Mutating a minibinder against a Gfo/Idh/MocA family oxidoreductase

Our target was a Gfo/Idh/MocA family oxidoreductase from Bacillota.

The target sequence: MKKLNLAIVGYGGMGSYHGNNYLRENAKFEISGIFDIDASRYAAARENGIENYDRFHSKEEIAADASTDAVLIATPNDSHLEYVTFFAQAGKHIICEKPVALSSAEYAQMLEVCDKNKVVLMVHQNRRWDPDFLTVKKMYDKNALGKFCRIESRVQGANGIPGDWRKFEEKGGGMMLDWGVHLIDQMVYMLPELPESVYCRYFYGAGFEVDDGFRLEMNYNGGLSVEIAVDTNCFIPLPRWTVYGADGTAVIEDWALNGGIVKPVYSKDIKIAGIQAGNGFTKTMAYRTAESVVKSELDKVSPEPNAFYNEFYDVVVDHKEPLIRSSEVMNVMKIMEAAKRSAKENQVITIARH

The starting binder sequence: MLAFLRMALNSLNDAASTIDDYERNPDASPAHRRMQLSDMSDFLDHAQDGLEMARAYMNVEGDDDKEHIELFARLQRRRERLFARYQRDVRAA

Structure prediction before any mutation:
């Protein structure tokens, strides 16, 4: 089996993570070297055991190296267009970290140059293989809950915005860029159509110039509503997923896939008793009795440790149709732009369909 | 399962090395020290991701190899200790 030689451009926390965990013990890849403008990163690459750590000291040296097949771009977000353009023109296949670009217009330029130079550009939307999401997608694809009516997708922590650069807008900080890009991508990938409209609120609870959380509603033709919520100030754990279908409800409580499915049993012999609800009485809001439901475990999807790089290899070597399609990445970026506009203008934004 | 635990271990080693270096060199440039704090955060998050994937694997596959469970518990405790050091370093900065 021929290995692909890949150079890591940007050897910070993310670049080193790719090197140590995806590439070094991969039968399909070798690291041809690293490049970083910060000289201290080369010592880190050496300490991590990258044999070729000192091979490249400019992007031009990578471009000129005939043995390098591809590059990983894990540099700051505002440099992605420059590096994608440069390495595409040098005939190198490209993996680029999310968000791939600062705007949909920049991404369109990247696609054009990669198409012209006949190189693969694959955006690291690795959370398409998250087992919690794939478990939801499995329920959707198999119609396990009937027609989906509402989806609640939550990623919530309690420790504020991490890291120094994530607090600054000019450096691409904020939770929409950091997490929204993934959570929106999961909906774009799973659902066959784009939302008809979006409404978004940004939160600034810690007083930084960037969003430390947000709430995004994505409303679809046919009545499906998706709420995406990200918080860095949530001190009570809430479910990662709640999915409401016409014929059942599912909860995924956490990243470890705790949760379950509850479906109704319909029978004329089942009586619904009322309950006390605050200062009143209700039958409409009463919970179902044990004999009127079927409880089951989630049909869980097992995690896969290196699915993204296996996909990239198959696309480059075997000419497989990419799972992460450029049209889907474009749509994610357009939805993020619409969400930002919605938050700024405090208006529902209609999503163009083309 | 062992792949996810190895990923967590690699990230914890990187976190520990960065934290140790930061604490040994208080006179390094402010820019370098800010970079180290950012790296610590990334490595601790990566370690947590690996541990969550290992937990998901155990939940789905039902695998309860005693050595893997013991390693998981050890790595989780190590992350907790390193995270506490990181938080202290951030508050002092």
């Amino acid at each position: 089996m021929k290995k692909l030689n890949l150079a890591i451009v940007g050897y910070g926390g993310m670049g080193s993570y790719h090197g140590n965990n995806y590439l070094r013990e991969n039968a399909k890849f070798e690291i041809s070297g690293i490049f970083d403008i910060d000289a201290s990163r080369y010592a880190a690459a050496r300490e991590n055991g990258i044999e070729n750590y000192d091979r490249f000291h400019s992007k031009e040296e990578i471009a000129a190296d005939a043995s390098t097949d591809a590059v990983l771009i894990a540099t700051p977000n505002d440099s992605h267009l420059e590096y994608v353009t440069f390495f595409a023109q040098a005939g190198k296949h490209i993996i680029c970290e999310k968000p791939v670009a600062l705007s949909s217009a920049e991404y369109a330029q990247m696609l054009e140059v990669c198409d012209k130079n006949k190189v693969v550009l694959m955006v690291h939307q690795n959370r398409r293989w998250d087992p919690d999401f794939l478990t939801v997608k499995k329920m959707y694809d198999k119609n396990a809950l009937g027609k989906f009516c509402r989806i609640e997708s939550r990623v919530q922590g309690a420790n504020g915005i991490p890291g120094d650069w994530r607090k600054f807008e000019e450096k691409g900080g904020g939770m929409m860029l950091d997490w929204g890009v993934h959570l929106i991508d999961q909906m774009v990938y799973m659902l066959p159509e784009l939302p008809e409209s979006v409404y978004c609120r940004y939160f600034y609870g810690a007083g930084f110039e960037v969003d430390d959380g947000f709430r995004l509603e994505m409303n679809y033709n046919g009545g499906l509503s998706v709420e995406i919520a990200v918080d860095t100030n949530c001190f009570i754990p809430l479910p990662r997923w709640t999915v409401y279908g016409a014929d059942g409800t599912a909860v995924i409580e956490d990243w470890a896939l705790n949760g379950g499915i509850v479906k109704p049993v319909y029978s004329k012999d089942i009586k619904i008793a009322g309950i006390q609800a605050g200062n009143g009485f209700t039958k409409t809001m009463a919970y179902r009795t044990a004999e009127s439901v079927v409880k089951s475990e989630l049909d869980k999807v097992s995690p896969e440790p290196n699915a993204f790089y296996n996909e990239f290899y198959d696309v480059v070597v075997d000419h497989k149709e990419p799972l992460i399609r450029s049209s889907e990445v474009m749509n994610v970026m357009k939805i993020m732009e619409a969400a930002k506009r919605s938050a700024k203008e405090n208006q529902v934004i209609t999503i163009a369909r083309h | 399962m062992l792949a996810f635990l190895r990923m967590a271990l690699n990230s914890l080693n990187d976190a520990a090395s960065t934290i140790d270096d930061y604490e040994r060199n208080p006179d390094a440039s402010p820019a370098h020290r800010r970079m180290q704090l950012s790296d610590m955060s990334d490595f601790l998050d990566h370690a947590q991701d690996g541990l969550e994937m290992a937990r998901a694997y155990m939940n789905v596959e039902g695998d309860d190899d005693k050595e893997h469970i013991e390693l998981f518990a050890r790595l989780q405790r190590r992350r907790e200790r390193l995270f506490a050091r990181y938080q202290r370093d951030v508050r002092a900065a």

All the structures and binding outcomes here were predicted by computation, and none was measured in an experiment.

The first mutant was S38Y, in the binder's second helix, where the serine only grazed target D164, W165 and R166. Predicted affinity fell relative to the starting design, which remained the running best. The tyrosine rested against target D164 alone, so the ring probably added bulk without finding a pocket to fill.

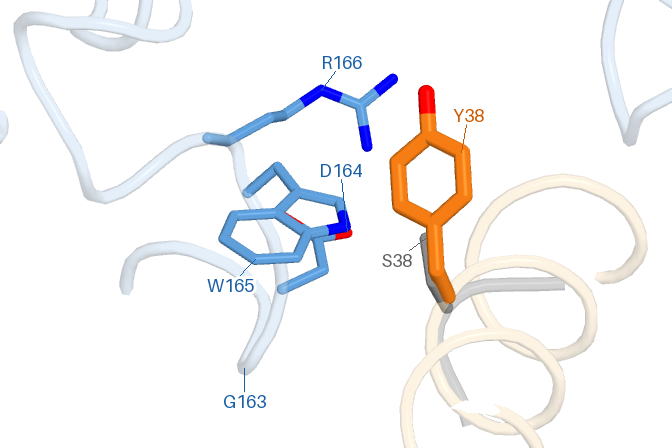
S38Y beside target D164, W165 and R166, with the old side chain in gray, the new one in orange and target residues in blue. The close-ups each come from a single predicted structure, whose polar contacts are dashed; the text counts only contacts that most of the models share.

Next came V60Y, further along that helix, where the valine lay against target K300, V301 and S302. The prediction was greatly reduced binding, and the valine stayed. The mutant could not be placed reliably on the target, so we can only suspect that the ring was too large for the site.

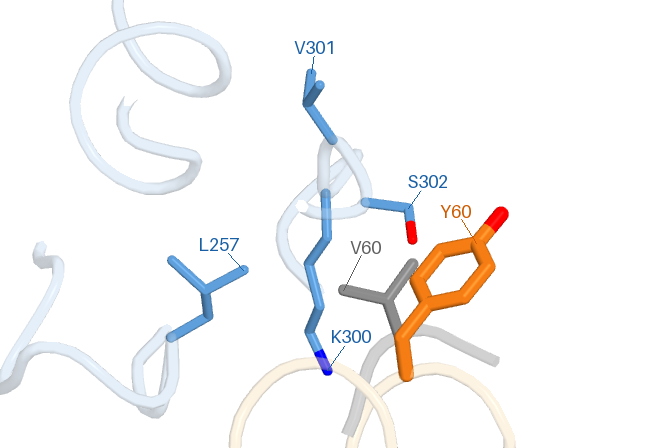
V60Y laid onto the earlier design's pose, with target L257, K300, V301 and S302.

E52H/K66P changed a second-helix glutamate that touched target W255 and a third-helix lysine that had no lasting contact with the target. In modelled binding, this mutant outperformed the running best and took its place. Binder H52 still met W255, P66 stayed off the interface, and binder N59 stopped leaning on target K300. Histidine may suit the tryptophan ring better than a carboxylate does, but the proline could also have altered the binder's shape, so neither gets sole credit.

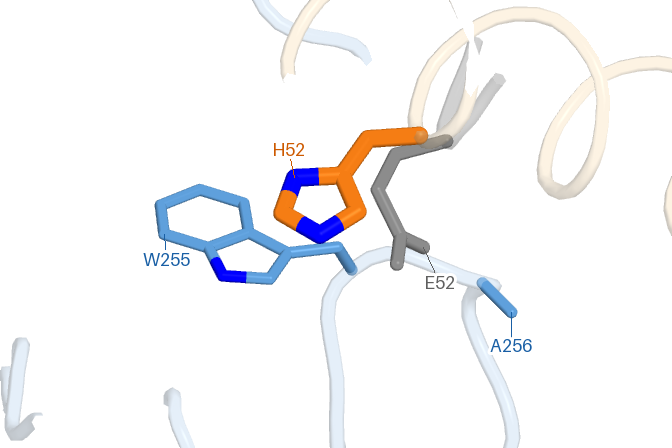
E52H beside target W255 and A256.

D39S/D49L replaced two aspartates in the second helix. Binder D39 formed a salt bridge with target R41 and a hydrogen bond to the backbone of target G13, while binder D49 paired with target R127. Predicted affinity fell steeply against the running best, and both aspartates were retained. No dependable bound structure emerged. Removing the arginines' charged partners was a likely cause, though we cannot say which loss mattered more.

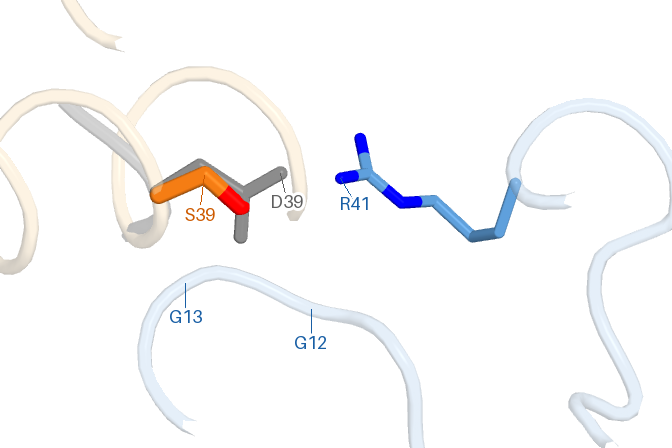
D39S beside target G12, G13 and R41.

We turn to A56M, at a second-helix alanine that nestled against target L257 and P303. The prediction called for much weaker binding, and the running best stood. The mutant's position on the target was uncertain. Alanine offers only a methyl group, and the space it occupied may have been too shallow for methionine.

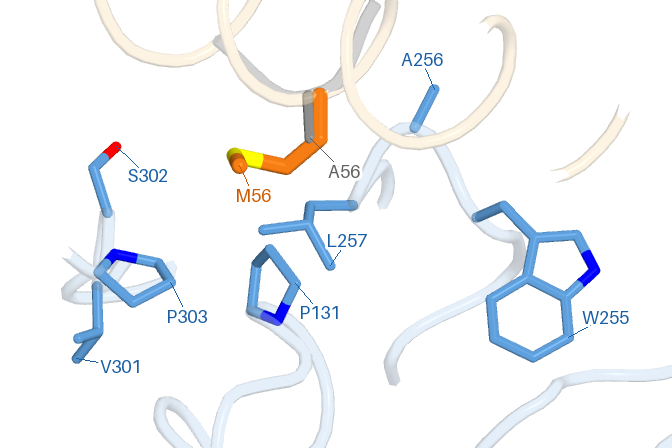
A56M among target P131, W255, A256, L257 and P303.

D42N/H52Q put amides at two second-helix positions. Binder D42 had touched target G13 and formed a salt bridge with target R166, and binder H52 had rested on target W255. The mutant underperformed the running best in predicted binding and was set aside. N42 kept G13 but held R166 through a hydrogen bond, Q52 kept W255, and binder A56 lost target L257. Trading a charge pair for a neutral bond plausibly cost something, as might the loss of the histidine ring.

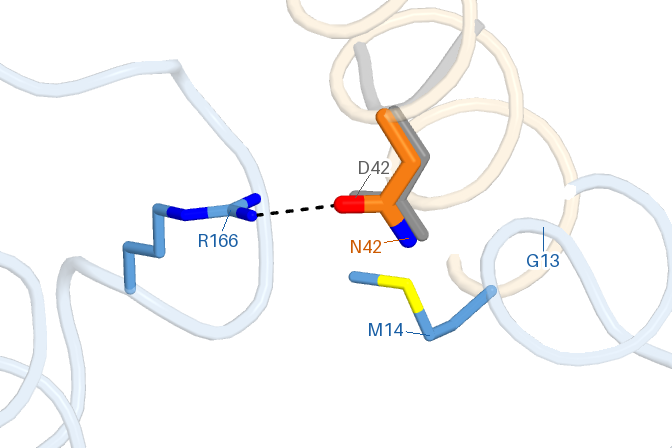
D42N beside target G13, M14 and R166.

A56S returned to the binder alanine that sat against target L257 and P303. Computed affinity dropped below that of the running best, so alanine stayed. The serine touched target A256 and L257 but no longer P303. Taken with the methionine result, this suggested a site that suits a side chain both small and nonpolar.

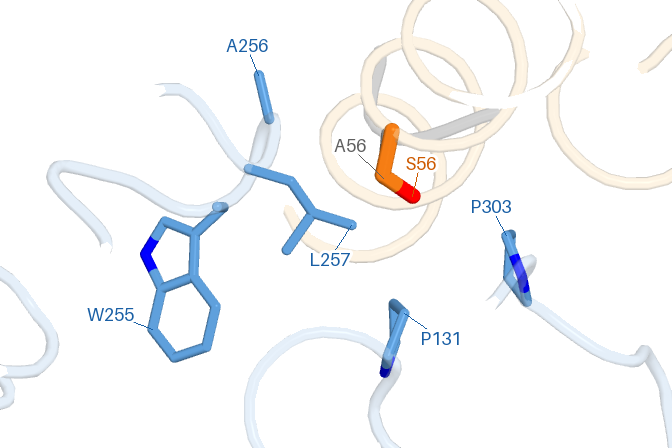
A56S among target A256, L257 and P303.

Then there was E61F, at the end of the second helix, where the glutamate hydrogen-bonded to target S302. The predicted result was a large reduction in binding, and the mutation was dropped. Phenylalanine lay against S302, but its side chain cannot make that bond. Meanwhile, binder M53 gained target D130 and P303, and binder N59 lost its packing against target A256. The added contacts apparently did not make up for the polar one.

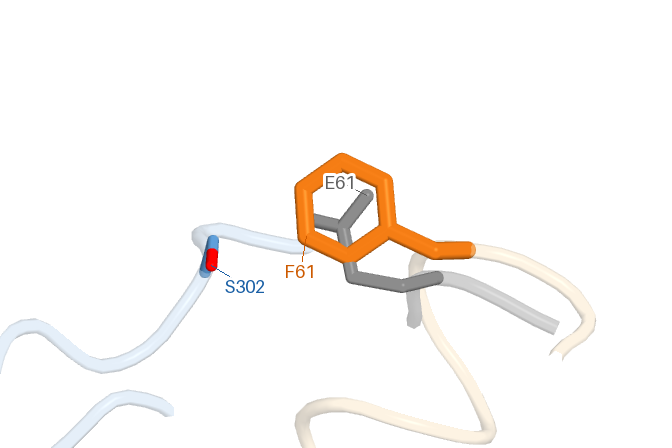
E61F beside target S302.

F4M/H52I changed a first-helix phenylalanine that covered target P303, E304 and P305, along with the histidine at target W255. Its modelled binding fell far short of the running best, and neither mutation was kept. M4 reached both prolines but not E304, and I52 still touched W255. Binder M7 gained target P305, but binder S38 lost a hydrogen bond to target W165, and binder M53 and A56 lost target P131 and L257, respectively. Such scattered changes suggested that one or both rings helped to seat the binder.

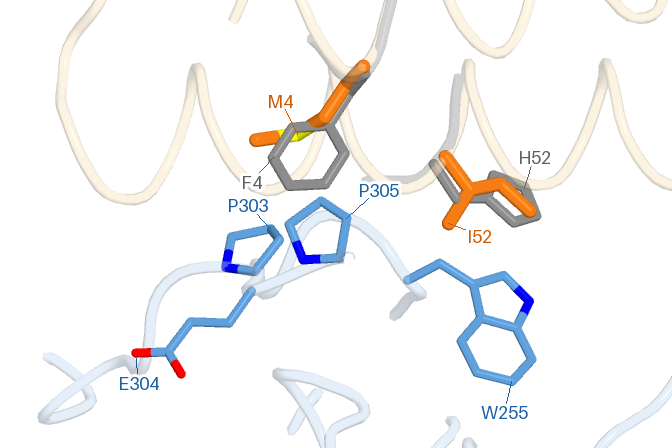
F4M/H52I with target W255, P303, E304 and P305.

S11E lay in the first helix, where the serine just brushed target Y17 and N21. Predicted affinity rose, and S11E joined E52H/K66P in the running best. The glutamate lay against Y17 and hydrogen-bonded to N21, probably because its longer side chain spanned a gap that serine could not. Elsewhere, binder S38 gained packing and a hydrogen bond with target D164, and binder S41 met target P162, while binder N59 lost its packing against target A256.

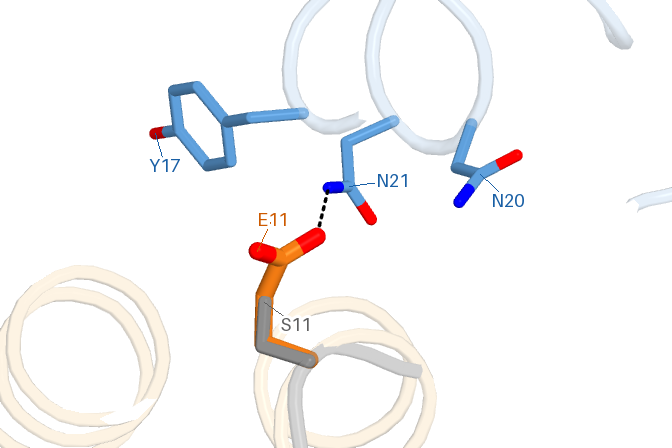
S11E beside target Y17, N20 and N21.

Now consider H52V/V60F. The binder's histidine had contacted target W255, and its valine the target stretch from K300 to S302. The prediction was sharply reduced binding, leaving the running best unchanged. There was no trustworthy complex to inspect. As with V60Y, a ring at position 60 may have been too bulky, although H52V could have contributed too.

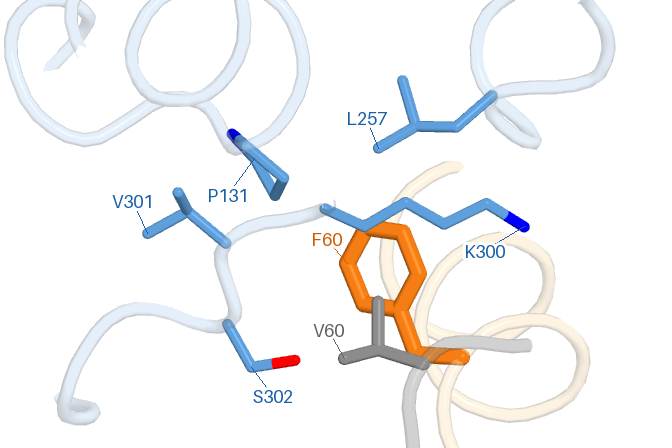
V60F among target L257, K300, V301 and S302.

D42W replaced the binder aspartate that touched target G13 and paired with target R166. This mutant underperformed the running best by a wide margin in predicted binding, and it was discarded. The tryptophan hydrogen-bonded to the G13 backbone and pressed against target G13, M14 and W165, but the salt bridge was gone. Binder M53 also lost target P303, and binder Q87 lost a hydrogen bond to target N159. Together with D42N/H52Q, this suggested that a negative charge here was worth more than extra contact surface.

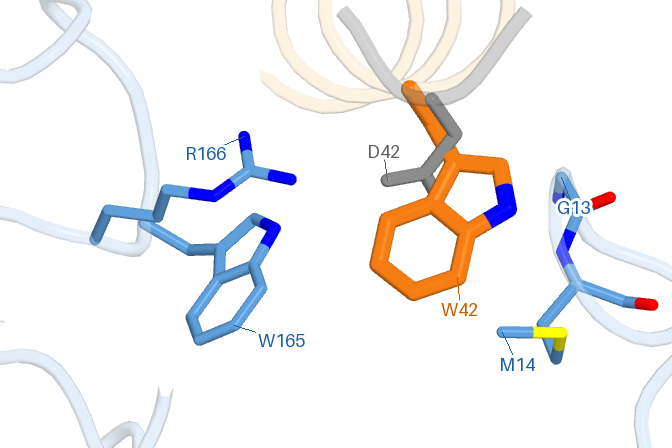
D42W among target G13, M14, W165 and R166.

F4Y/S17Y put two tyrosines into the first helix. Binder F4 had lain across target P303, E304 and P305, whereas binder S17 had no consistent partner on the target. Expected affinity declined relative to the running best, so neither was carried forward. Y4 only skimmed the prolines, the binder's new Y17 found no regular contact, and binder A56 lost target P303. The added hydroxyl at position 4 may have disturbed a close nonpolar fit, though its effect was not isolated.

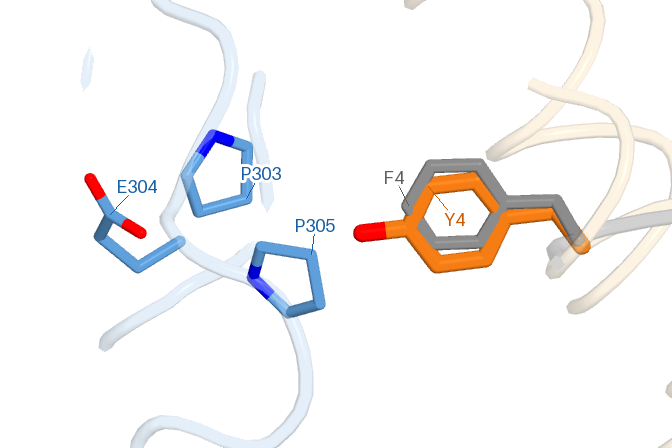
F4Y beside target P303, E304 and P305.

With A3P we move to the start of the first helix, where the alanine made only glancing contact with target P305. The prediction was enhanced binding, and this mutant became the running best. The new proline settled against P305, although binder M53 lost target P303, and hydrogen bonds from binder S38 to target D164 and from binder Q87 to target N159 disappeared. Proline is often tolerated in a helix's first turn, and here its ring probably supplied a better nonpolar contact.

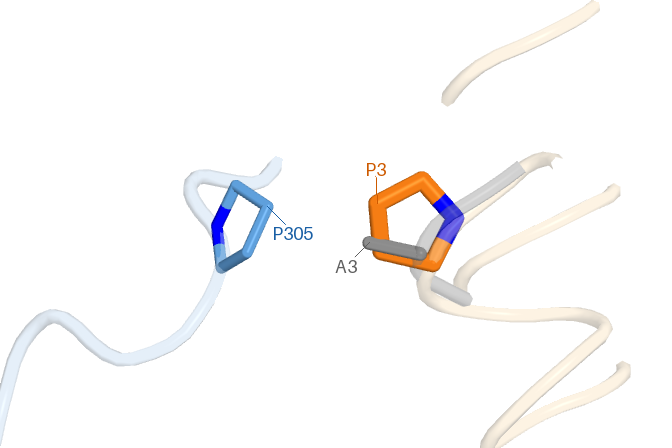
A3P beside target P305.

M7A/Y86D changed a first-helix methionine lodged against target Y17, N21 and Y22, and a third-helix tyrosine that lightly touched target P162, G163 and D164. Its computed binding trailed the running best, which was retained. A7 reached only N21, D86 had no persistent contact, and binder P3 lost target P305. Uncovering the target's tyrosines was a plausible cause, but Y86D may have shared the blame.

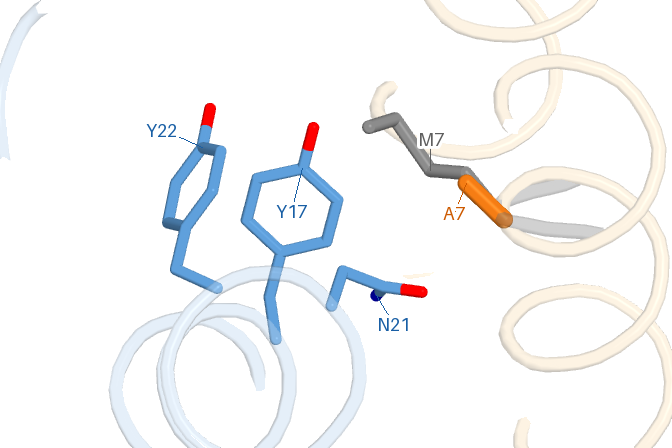
M7A beside target Y17, N21 and Y22.

V60W replaced the binder valine, which in the running best rested against target K300 and S302. Predicted affinity fell a long way, and the valine was kept. The tryptophan touched only K300. Binder A56 lost target P303, while binder M53 gained that proline and lost target D130. As with the other aromatic replacements here, the likely trouble was a ring too large to fit without shifting the helix.

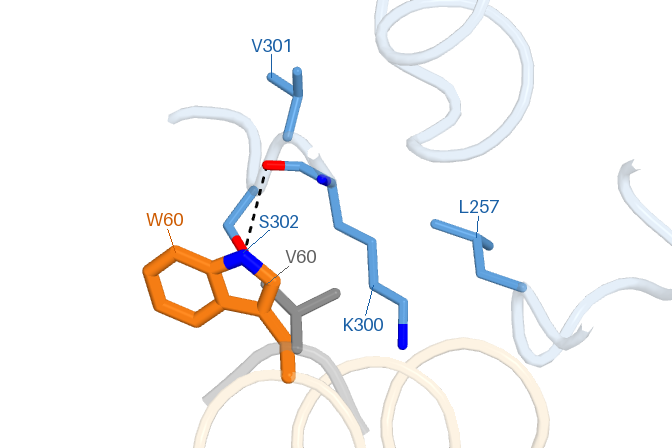
V60W among target L257, K300, V301 and S302.

The best design overall was therefore A3P/S11E/E52H/K66P. It was predicted to bind far better than the starting design, and its interface was modelled with confidence.

Its sequence: MLPFLRMALNELNDAASTIDDYERNPDASPAHRRMQLSDMSDFLDHAQDGLHMARAYMNVEGDDDPEHIELFARLQRRRERLFARYQRDVRAA

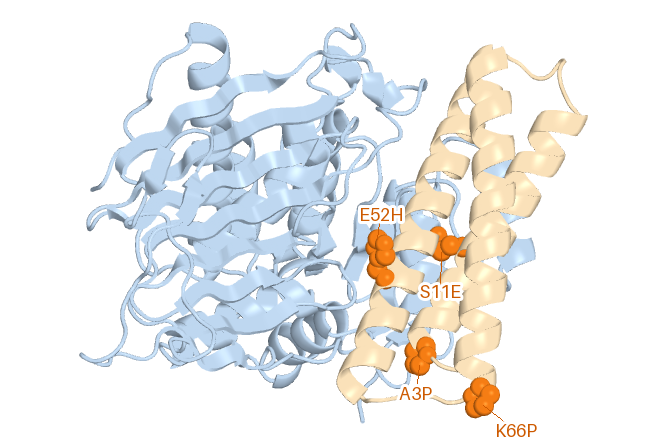
The whole final complex, with the target in pale blue, the binder in pale orange and the side chains that differ from the start as orange spheres.

So what did this target want from a binder? Along the second helix, the predictions favored acidic side chains facing the target's arginines, with binder D39 at R41, D42 at R166 and D49 at R127, although D39 and D49 were only tested together. Further along, they favored a small nonpolar A56 against target L257 and P303, a compact V60 against target K300 and S302, and a hydrogen-bonding E61 at target S302. Histidine at position 52 was a reasonable partner for target W255, but that position was never changed alone.

On the first helix, the predictions favored proline at position 3 against target P305, and a glutamate at position 11 long enough to reach target Y17 and N21. Paired mutations gave more tentative support to keeping binder F4 on the target's prolines and binder M7 on its tyrosines. The changes to avoid, by these predictions, were removing the salt bridges, making position 56 larger or polar, and putting aromatic rings at binder positions 38, 42, 60 or 61, even where a ring brought new contacts.